# Antibody variants against a phage protein

The target is a phage protein, or possibly one domain of it, and the binder is an antibody Fv with VH and VL chains. The site is mostly loops and strands, with helical residues alongside, and mixes basic side chains with aromatic and aliphatic ones.

Target sequence: MKVQYKVVRPFIDKHTRKRYKVGDIYECSLERFKSLFFKDNAYNEQYIVLDVLNNAKKAELLEVAKEHSIDVSEDNTKAEILKALEG

Starting antibody: VH: QVQLQESGPGLVKPSQTLSLTCSFSGFSLTNEDFPVGWIRQPSGKGLEWLAYINYDDKKWYNPSLKSRLTISKDTSKNQVSLKITSVTAADTAVYFCARDGTDGIDYWGQGTLVTVSS VL: DIQMTQSTSSLSASVGDRVTITCRASQRIDGFVAWYQQKPGKAVKLLIYYTSYLHSGVPSRFSGSGSGTDYTLTISSLQQEDFATYFCQQDSTDPVTFGQGTKLEIK

Predicted structure:
Amino acid sequence: MKVQYKVVRPFIDKHTRKRYKVGDIYECSLERFKSLFFKDNAYNEQYIVLDVLNNAKKAELLEVAKEHSIDVSEDNTKAEILKALEG
Amino acid sequence: QVQLQESGPGLVKPSQTLSLTCSFSGFSLTNEDFPVGWIRQPSGKGLEWLAYINYDDKKWYNPSLKSRLTISKDTSKNQVSLKITSVTAADTAVYFCARDGTDGIDYWGQGTLVTVSS
Amino acid sequence: DIQMTQSTSSLSASVGDRVTITCRASQRIDGFVAWYQQKPGKAVKLLIYYTSYLHSGVPSRFSGSGSGTDYTLTISSLQQEDFATYFCQQDSTDPVTFGQGTKLEIK
């Protein structure tokens, strides 16, 4: 499944000075994803989320979540998994 | 916890080179999220951005001043320095060291006055 | 370069007043506008970024709005500690540019 990241809080990228607005697609390494997705950063804020299709199968969403270190399992509903991926 | 402090010469003669040093604590230049740079304020005037430097030595300069500016860093000392060549009275200002965060310029030093006078 | 103009250089107000400070860009920009507070002998403080996002630790009486060329900072109920100089800043287009400042003085 192809995964994109979506901006939910505006920022300017430190490496390029490129400006990102809410709704923009952001591309980055997994390490950079973790610094911008999880609130355990210098600002305690979330800047990006995963932009996944609502019609994706639960098994596909679980694999994406595990690749991104997001704490969900088969015991979660598809709706719960989608919420965890999208913030 | 995050602090930045400017050090400068106070007085510089016209045509000389102005050298400034920023010492900071509470973060490190090895952190890719926090460029450090310089902003100045001439007396009774607005703020003017001068330059930023990043952990990987990438640099951004104000284009109107670029030919006279050199920014550099010493990562082991947590220091960033700025040189301005060929100074005139127009370079008289308070010079601020500042950190460019994800939310904007989130930490500033208190500033150091530099006067260009013969 | 984009010029940011704060048409009011000085504004007098009393504790408890609602105060609005304006900033105009020389051309339309896409909202990377920040607001800063400057007091003599103190470090400059970031208040607002991207037009309306409150920086961590800034009191909720501060708010920002605007679009295109017109941007504002509002203090909903002025406190004694709010008497300072306020600067707008754009970072929508390189190079970063600042307004000239608006000094907020006690009436």

Residues are numbered sequentially along each chain, not by an antibody convention. All structures and effects on binding are computed rather than measured, and may be mistaken. Each mutant is compared with the parent sequence, meaning the best design so far.

## 1. VH T102→L and D103→I

What happens when T102→L and D103→I replace polar residues in the third VH loop? Predicted affinity increases, and this mutant becomes the parent sequence.

VH L102 keeps threonine's contacts with target F11, Y43 and Y47 and adds a backbone-to-backbone hydrogen bond with target I12. VH I103 trades a hydrogen bond to target Y47 for nonpolar contact, still touching target Y43. The backbone pairing or a better match to these aromatic rings could explain the gain, but neither change is tested alone.

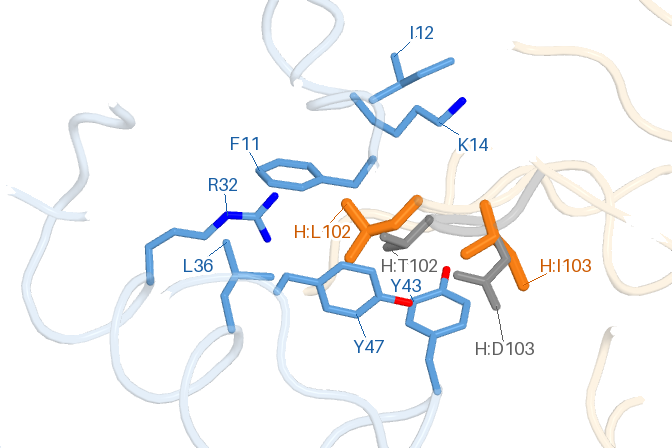
VH T102→L and D103→I beside target F11, I12, Y43 and Y47, with old side chains gray, new ones orange and target residues blue. Dashes in these pictures mark polar contacts in a single prediction; the text follows the consensus of the predictions, so the two can differ.

## 2. VH D33→S and F34→Y, VL F32→Q

How do VH D33→S, VH F34→Y and VL F32→Q fare together? They are expected to reduce affinity greatly, so the parent stays.

VH S33 loses the salt bridge to target R32, and VH residue 34 moves from target A42 and Y43 to K14. VL F32 lies against target F11, I12, R19 and K21, whereas glutamine retains only R19. Lost charge pairing and lost ring contact may both contribute.

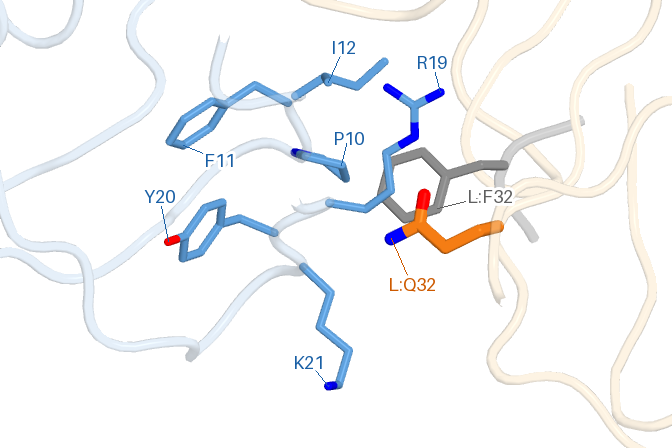
VL F32→Q beside target F11, I12, R19 and K21.

## 3. VH L102→M, VL T93→D

What follows from VH L102→M with VL T93→D? Predicted affinity holds about level, and neither change is kept.

Methionine preserves leucine's contacts and also reaches target L36, with no evident net benefit. VL D93, like threonine, only grazes target R19, so its charge yields no salt bridge.

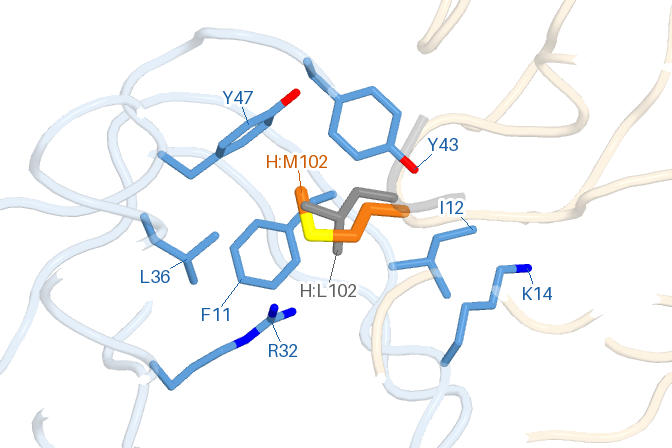
VH L102→M among target F11, L36, Y43 and Y47.

## 4. VH D56→Q and G101→Q, VL F32→M

What is the effect of VH D56→Q, VH G101→Q and VL F32→M? The mutant underperforms severely in silico and is set aside.

Its complex cannot be modelled reliably, so only the parent offers clues. There, VH D56 hardly meets target H15, the VH G101 backbone hydrogen-bonds to target K14, and VL F32 covers a broad patch. A side chain at VH 101 might crowd the loop, and methionine might replace the flat ring poorly.

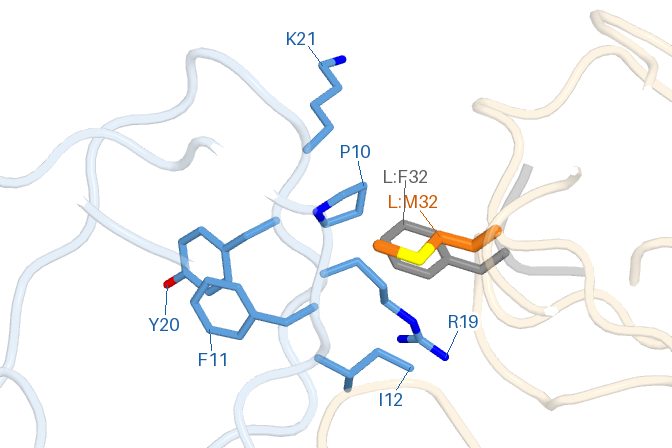
VL F32→M with target F11, I12, R19 and K21.

## 5. VH D100→R, VL D30→S

Where do VH D100→R and VL D30→S leave the design? They are predicted to impair binding, and the parent stands.

VH D100 forms salt bridges with target K14 and R17; arginine instead brings positive charge near target R17 and R19. VL S30 also gives up the salt bridge to target K21. A poorer charge match to this basic surface is the likely cause.

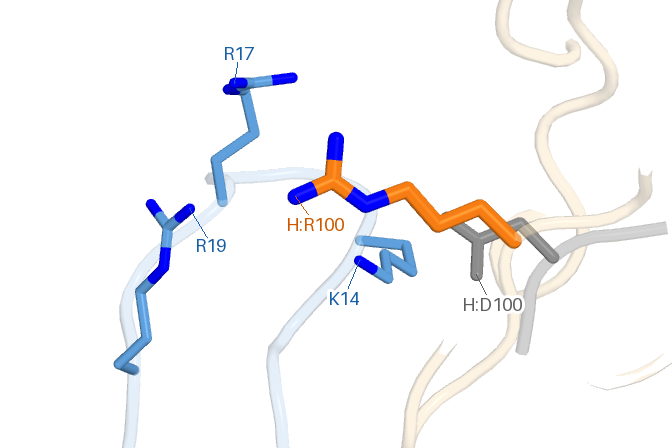
VH D100→R near target K14, R17 and R19.

## 6. VH D100→G, VL D30→L and Y49→R

What if the changes are VH D100→G, VL D30→L and VL Y49→R? Predicted affinity decreases, so none is adopted.

Neither glycine nor leucine holds a lasting contact, and the aspartates' bridges to target K14, R17 and K21 disappear. VL residue 49 exchanges its hydrogen bond to target R9 for contact with target Y43 and a salt bridge to target E45. That new pair apparently cannot cover the losses.

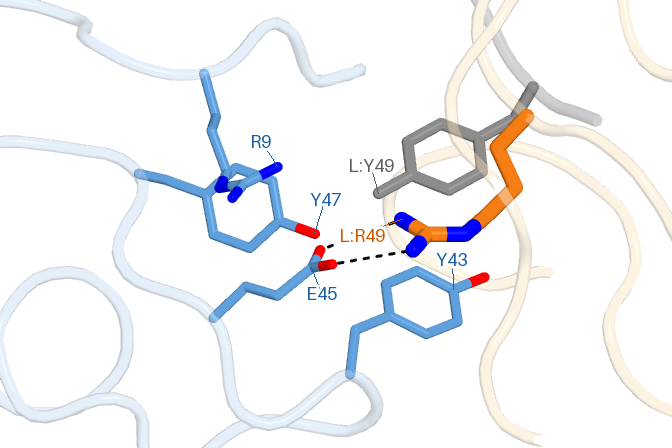
VL Y49→R with target R9, Y43 and E45.

## 7. VH W60→S and L102→N

How does the design respond to VH W60→S and L102→N? It performs much like the parent in silico, and the parent is retained.

VH S60 loses most of tryptophan's contact with target R17. VH N102 gives up leucine's aromatic packing, but keeps the backbone hydrogen bonds, rests against target I12 and bonds to the target K14 backbone. Polar contacts can seemingly substitute for nonpolar ones here.

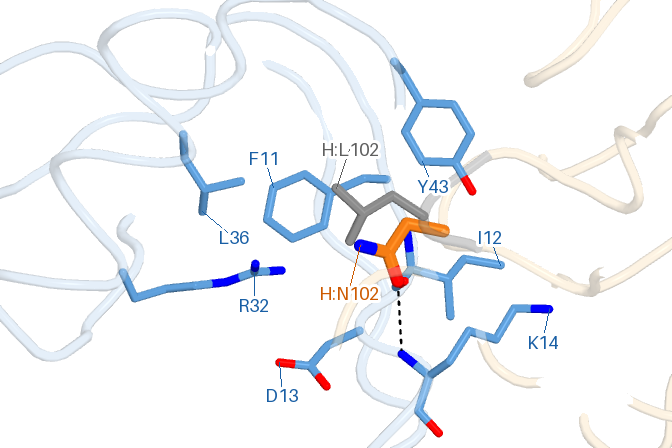
VH L102→N beside target F11, I12, K14 and Y43.

## 8. VH N31→D, VL T93→P and P95→L

What comes of VH N31→D with VL T93→P and P95→L? Affinity is expected to stay about the same, and the changes are not carried forward.

VH 31 and VL 95 have no consistent target contact before or after. VL P93 settles against target R19 and VH E32 gains a hydrogen bond to target H15, while VL D91 and D94 lose bridges to target K14 and R17, respectively. These shifts may cancel.

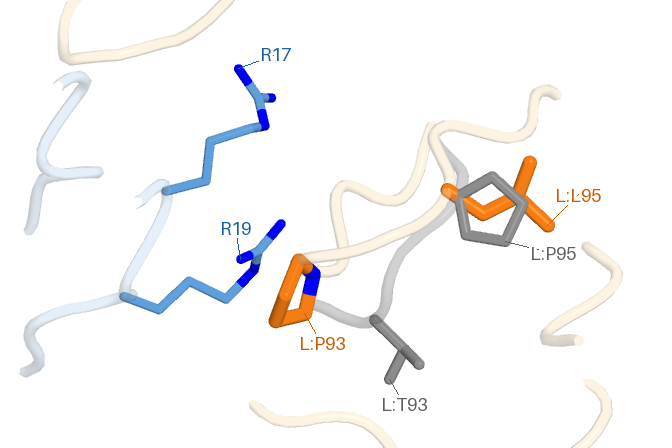
VL T93→P and P95→L near target R17 and R19, with the old binder overlaid on the new pose.

## 9. VH P35→E, VL H55→N and T93→I

What do VH P35→E, VL H55→N and VL T93→I do? They are expected to enhance affinity greatly, and all three enter the parent sequence.

Proline merely rests against target K14, whereas VH E35 lies along target K14 and R17 and forms salt bridges with both. Nearby, VH D33 gains a hydrogen bond to the target A42 backbone. VL 55 still lacks steady contact and VL 93 still only brushes target R19, so the glutamate is the likeliest contributor, although it is not isolated.

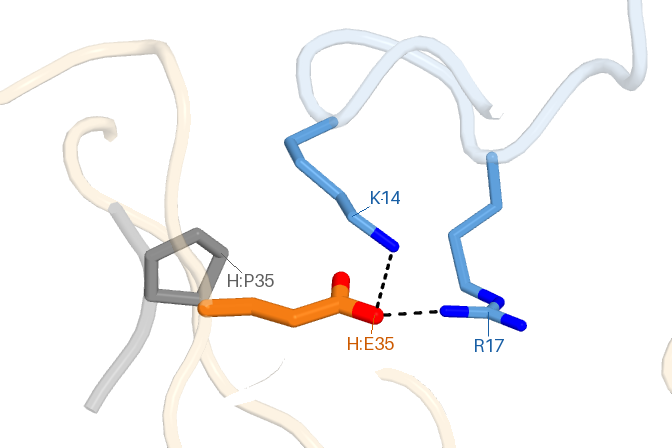
VH P35→E with target K14 and R17.

## 10. VH N54→E, VL Y50→L

How does this parent take VH N54→E and VL Y50→L? Predicted affinity decreases sharply, and both are dropped.

VH N54 hydrogen-bonds to the target K14 backbone, while glutamate scarcely reaches target K14 or H15. VL L50 keeps tyrosine's contact with target P10 but loses K21. Adding an acid near a basic patch seems no substitute for these well-placed contacts.

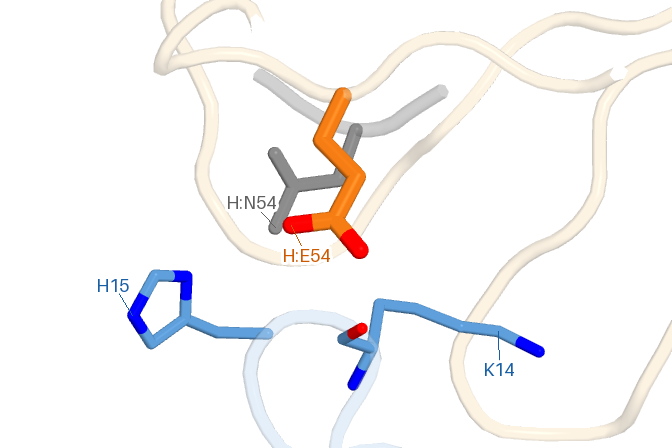
VH N54→E beside target K14 and H15.

## 11. VH D33→Y and F34→R, VL Y49→Q

What results from VH D33→Y, VH F34→R and VL Y49→Q? The combination is predicted to impair binding badly, leaving the parent in place.

VH Y33 reaches target S35 and L36 but abandons aspartate's bonds to target R32 and A42. VH R34 loses phenylalanine's fit against target A42 and Y43, and VL Q49 loses the hydrogen bond to target R9. Any of these losses could matter.

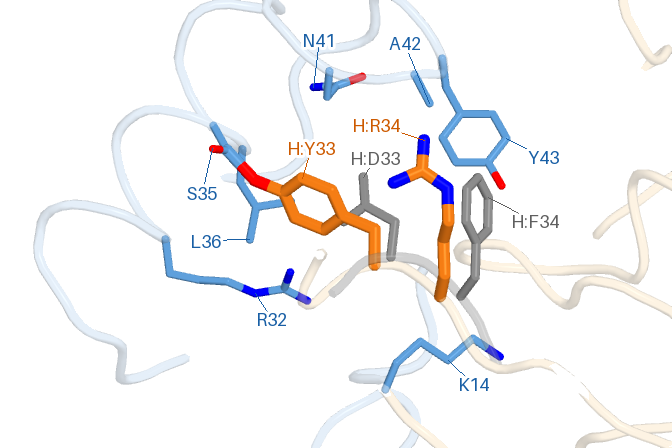
VH D33→Y and F34→R among target R32, S35, L36, A42 and Y43.

## 12. VL S92→W and D94→G

What happens with S92→W and D94→G in the third VL loop? Predicted binding barely moves, so the parent continues.

Glycine removes a salt bridge to target R19, while tryptophan lies against that arginine, which serine only skimmed. The ring may compensate, or the bridge may matter little because VL D91 also pairs with target R19.

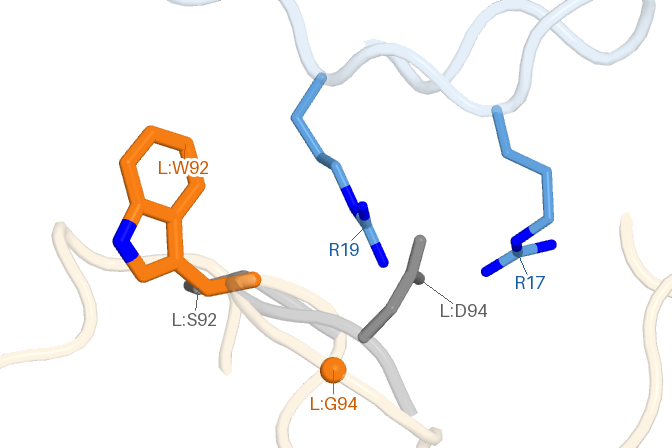
VL S92→W and D94→G near target R17 and R19.

## 13. VH D33→I, K58→L and L102→I

How do VH D33→I, K58→L and L102→I compare with the parent? This mutant underperforms in silico by a wide margin and is not kept.

VH I33 touches target Y43 instead of bonding to target R32 and A42. VH L58 still meets target H15 but loses the hydrogen bond to its backbone. Since VH I102 preserves leucine's contacts, the polar losses are the more plausible cause.

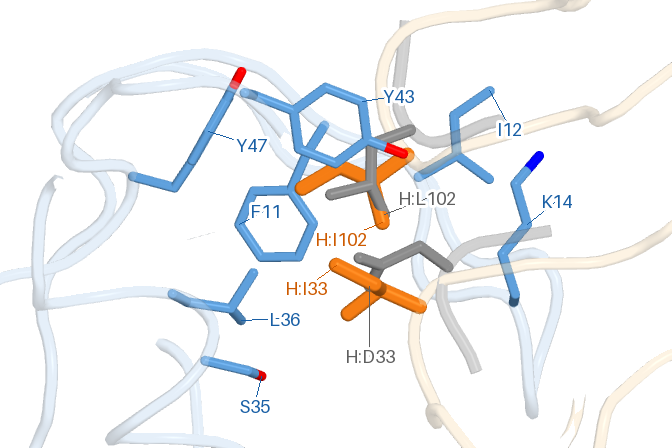
VH L102→I and D33→I with target F11, I12, Y43 and Y47.

## 14. VH D33→L, VL F32→Y

What about VH D33→L paired with VL F32→Y? The pair is expected to reduce affinity substantially, and the parent remains.

VH L33 contacts target S35 and Y43, again without the bonds to target R32 and A42. VL Y32 gains a hydrogen bond to the target Y20 backbone but leaves target P10 and K21. Elsewhere, VH D106 loses its hydrogen bond to target Y43. The cost cannot be assigned to either change alone.

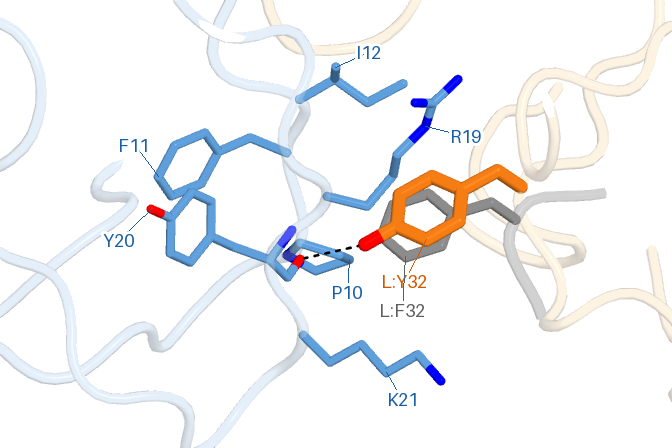
VL F32→Y beside target P10, I12, R19, Y20 and K21.

## 15. VH E35→W and R99→I

What is the outcome of VH E35→W with R99→I? Predicted affinity decreases, and the mutant is passed over.

Tryptophan still lies against target K14 and R17 and hydrogen-bonds to the K14 backbone, but cannot form glutamate's salt bridges. VH R99 has only a marginal contact with target Y43 to lose. This suggests that charge matters at VH 35, though an indirect effect of VH I99 is possible.

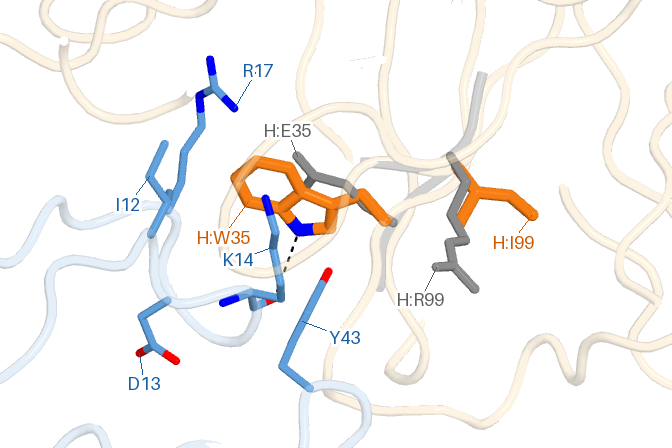
VH E35→W and R99→I with target K14, R17 and Y43.

## 16. VH D33→A and E35→L, VL Y50→N

How do VH D33→A, VH E35→L and VL Y50→N turn out? They are predicted to impair binding and are left out.

VH A33 loses the bonds to target R32 and A42, and VH L35 touches target K14 and R17 without pairing their charges. VL N50 leaves target K21 and hardly reaches P10. VH D100 picks up a bridge to target R17, apparently too little to compensate.

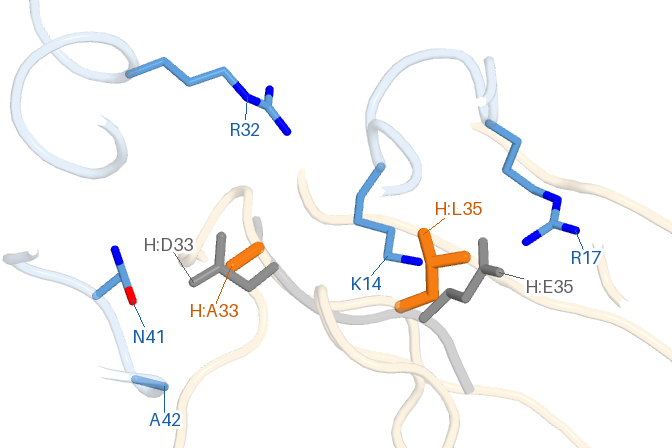
VH E35→L and D33→A near target K14, R17, R32 and A42.

## What the predictions favor

Mutant 9 is the best overall and far outperforms the start in silico. It carries VH P35→E, T102→L and D103→I, with VL H55→N and T93→I.

Final antibody: VH: QVQLQESGPGLVKPSQTLSLTCSFSGFSLTNEDFEVGWIRQPSGKGLEWLAYINYDDKKWYNPSLKSRLTISKDTSKNQVSLKITSVTAADTAVYFCARDGLIGIDYWGQGTLVTVSS VL: DIQMTQSTSSLSASVGDRVTITCRASQRIDGFVAWYQQKPGKAVKLLIYYTSYLNSGVPSRFSGSGSGTDYTLTISSLQQEDFATYFCQQDSIDPVTFGQGTKLEIK

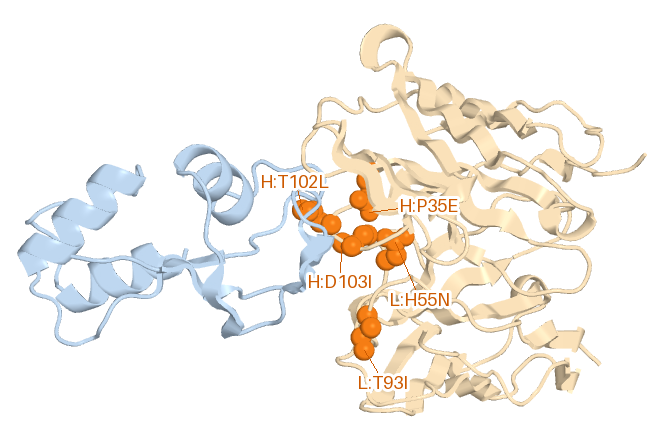
The final complex, with the target pale blue, the binder pale orange and side chains that differ from the start as orange spheres.

Every mutant combines changes, so preferences at single positions are inferences. The predictions chiefly favor acids placed to pair with the target's basic residues: VH D33 with target R32, VH E35 with target K14 and R17, VH D100 with target K14, and VL D30 with target K21. VL D91 bridges target R17 and R19 but is never varied.

They also favor aromatic rings, with VH F34 against target A42 and Y43, and VL F32 and Y50 around target P10 and K21. Hydrogen bonds from VH N54 and K58 to the target backbone, and from VL Y49 to target R9, appear worth keeping. VH L102 and I103 together suit the aromatic patch, although VH 102 also accepts methionine or asparagine in mutants that retain its backbone pairing with target I12.

VH 60 and VL 92 to 95 look more tolerant. The predictions argue against adding positive charge at VH 100, replacing VL F32 even with tyrosine, and trading the paired acids of VH 33, 35 or 100 for neutral residues.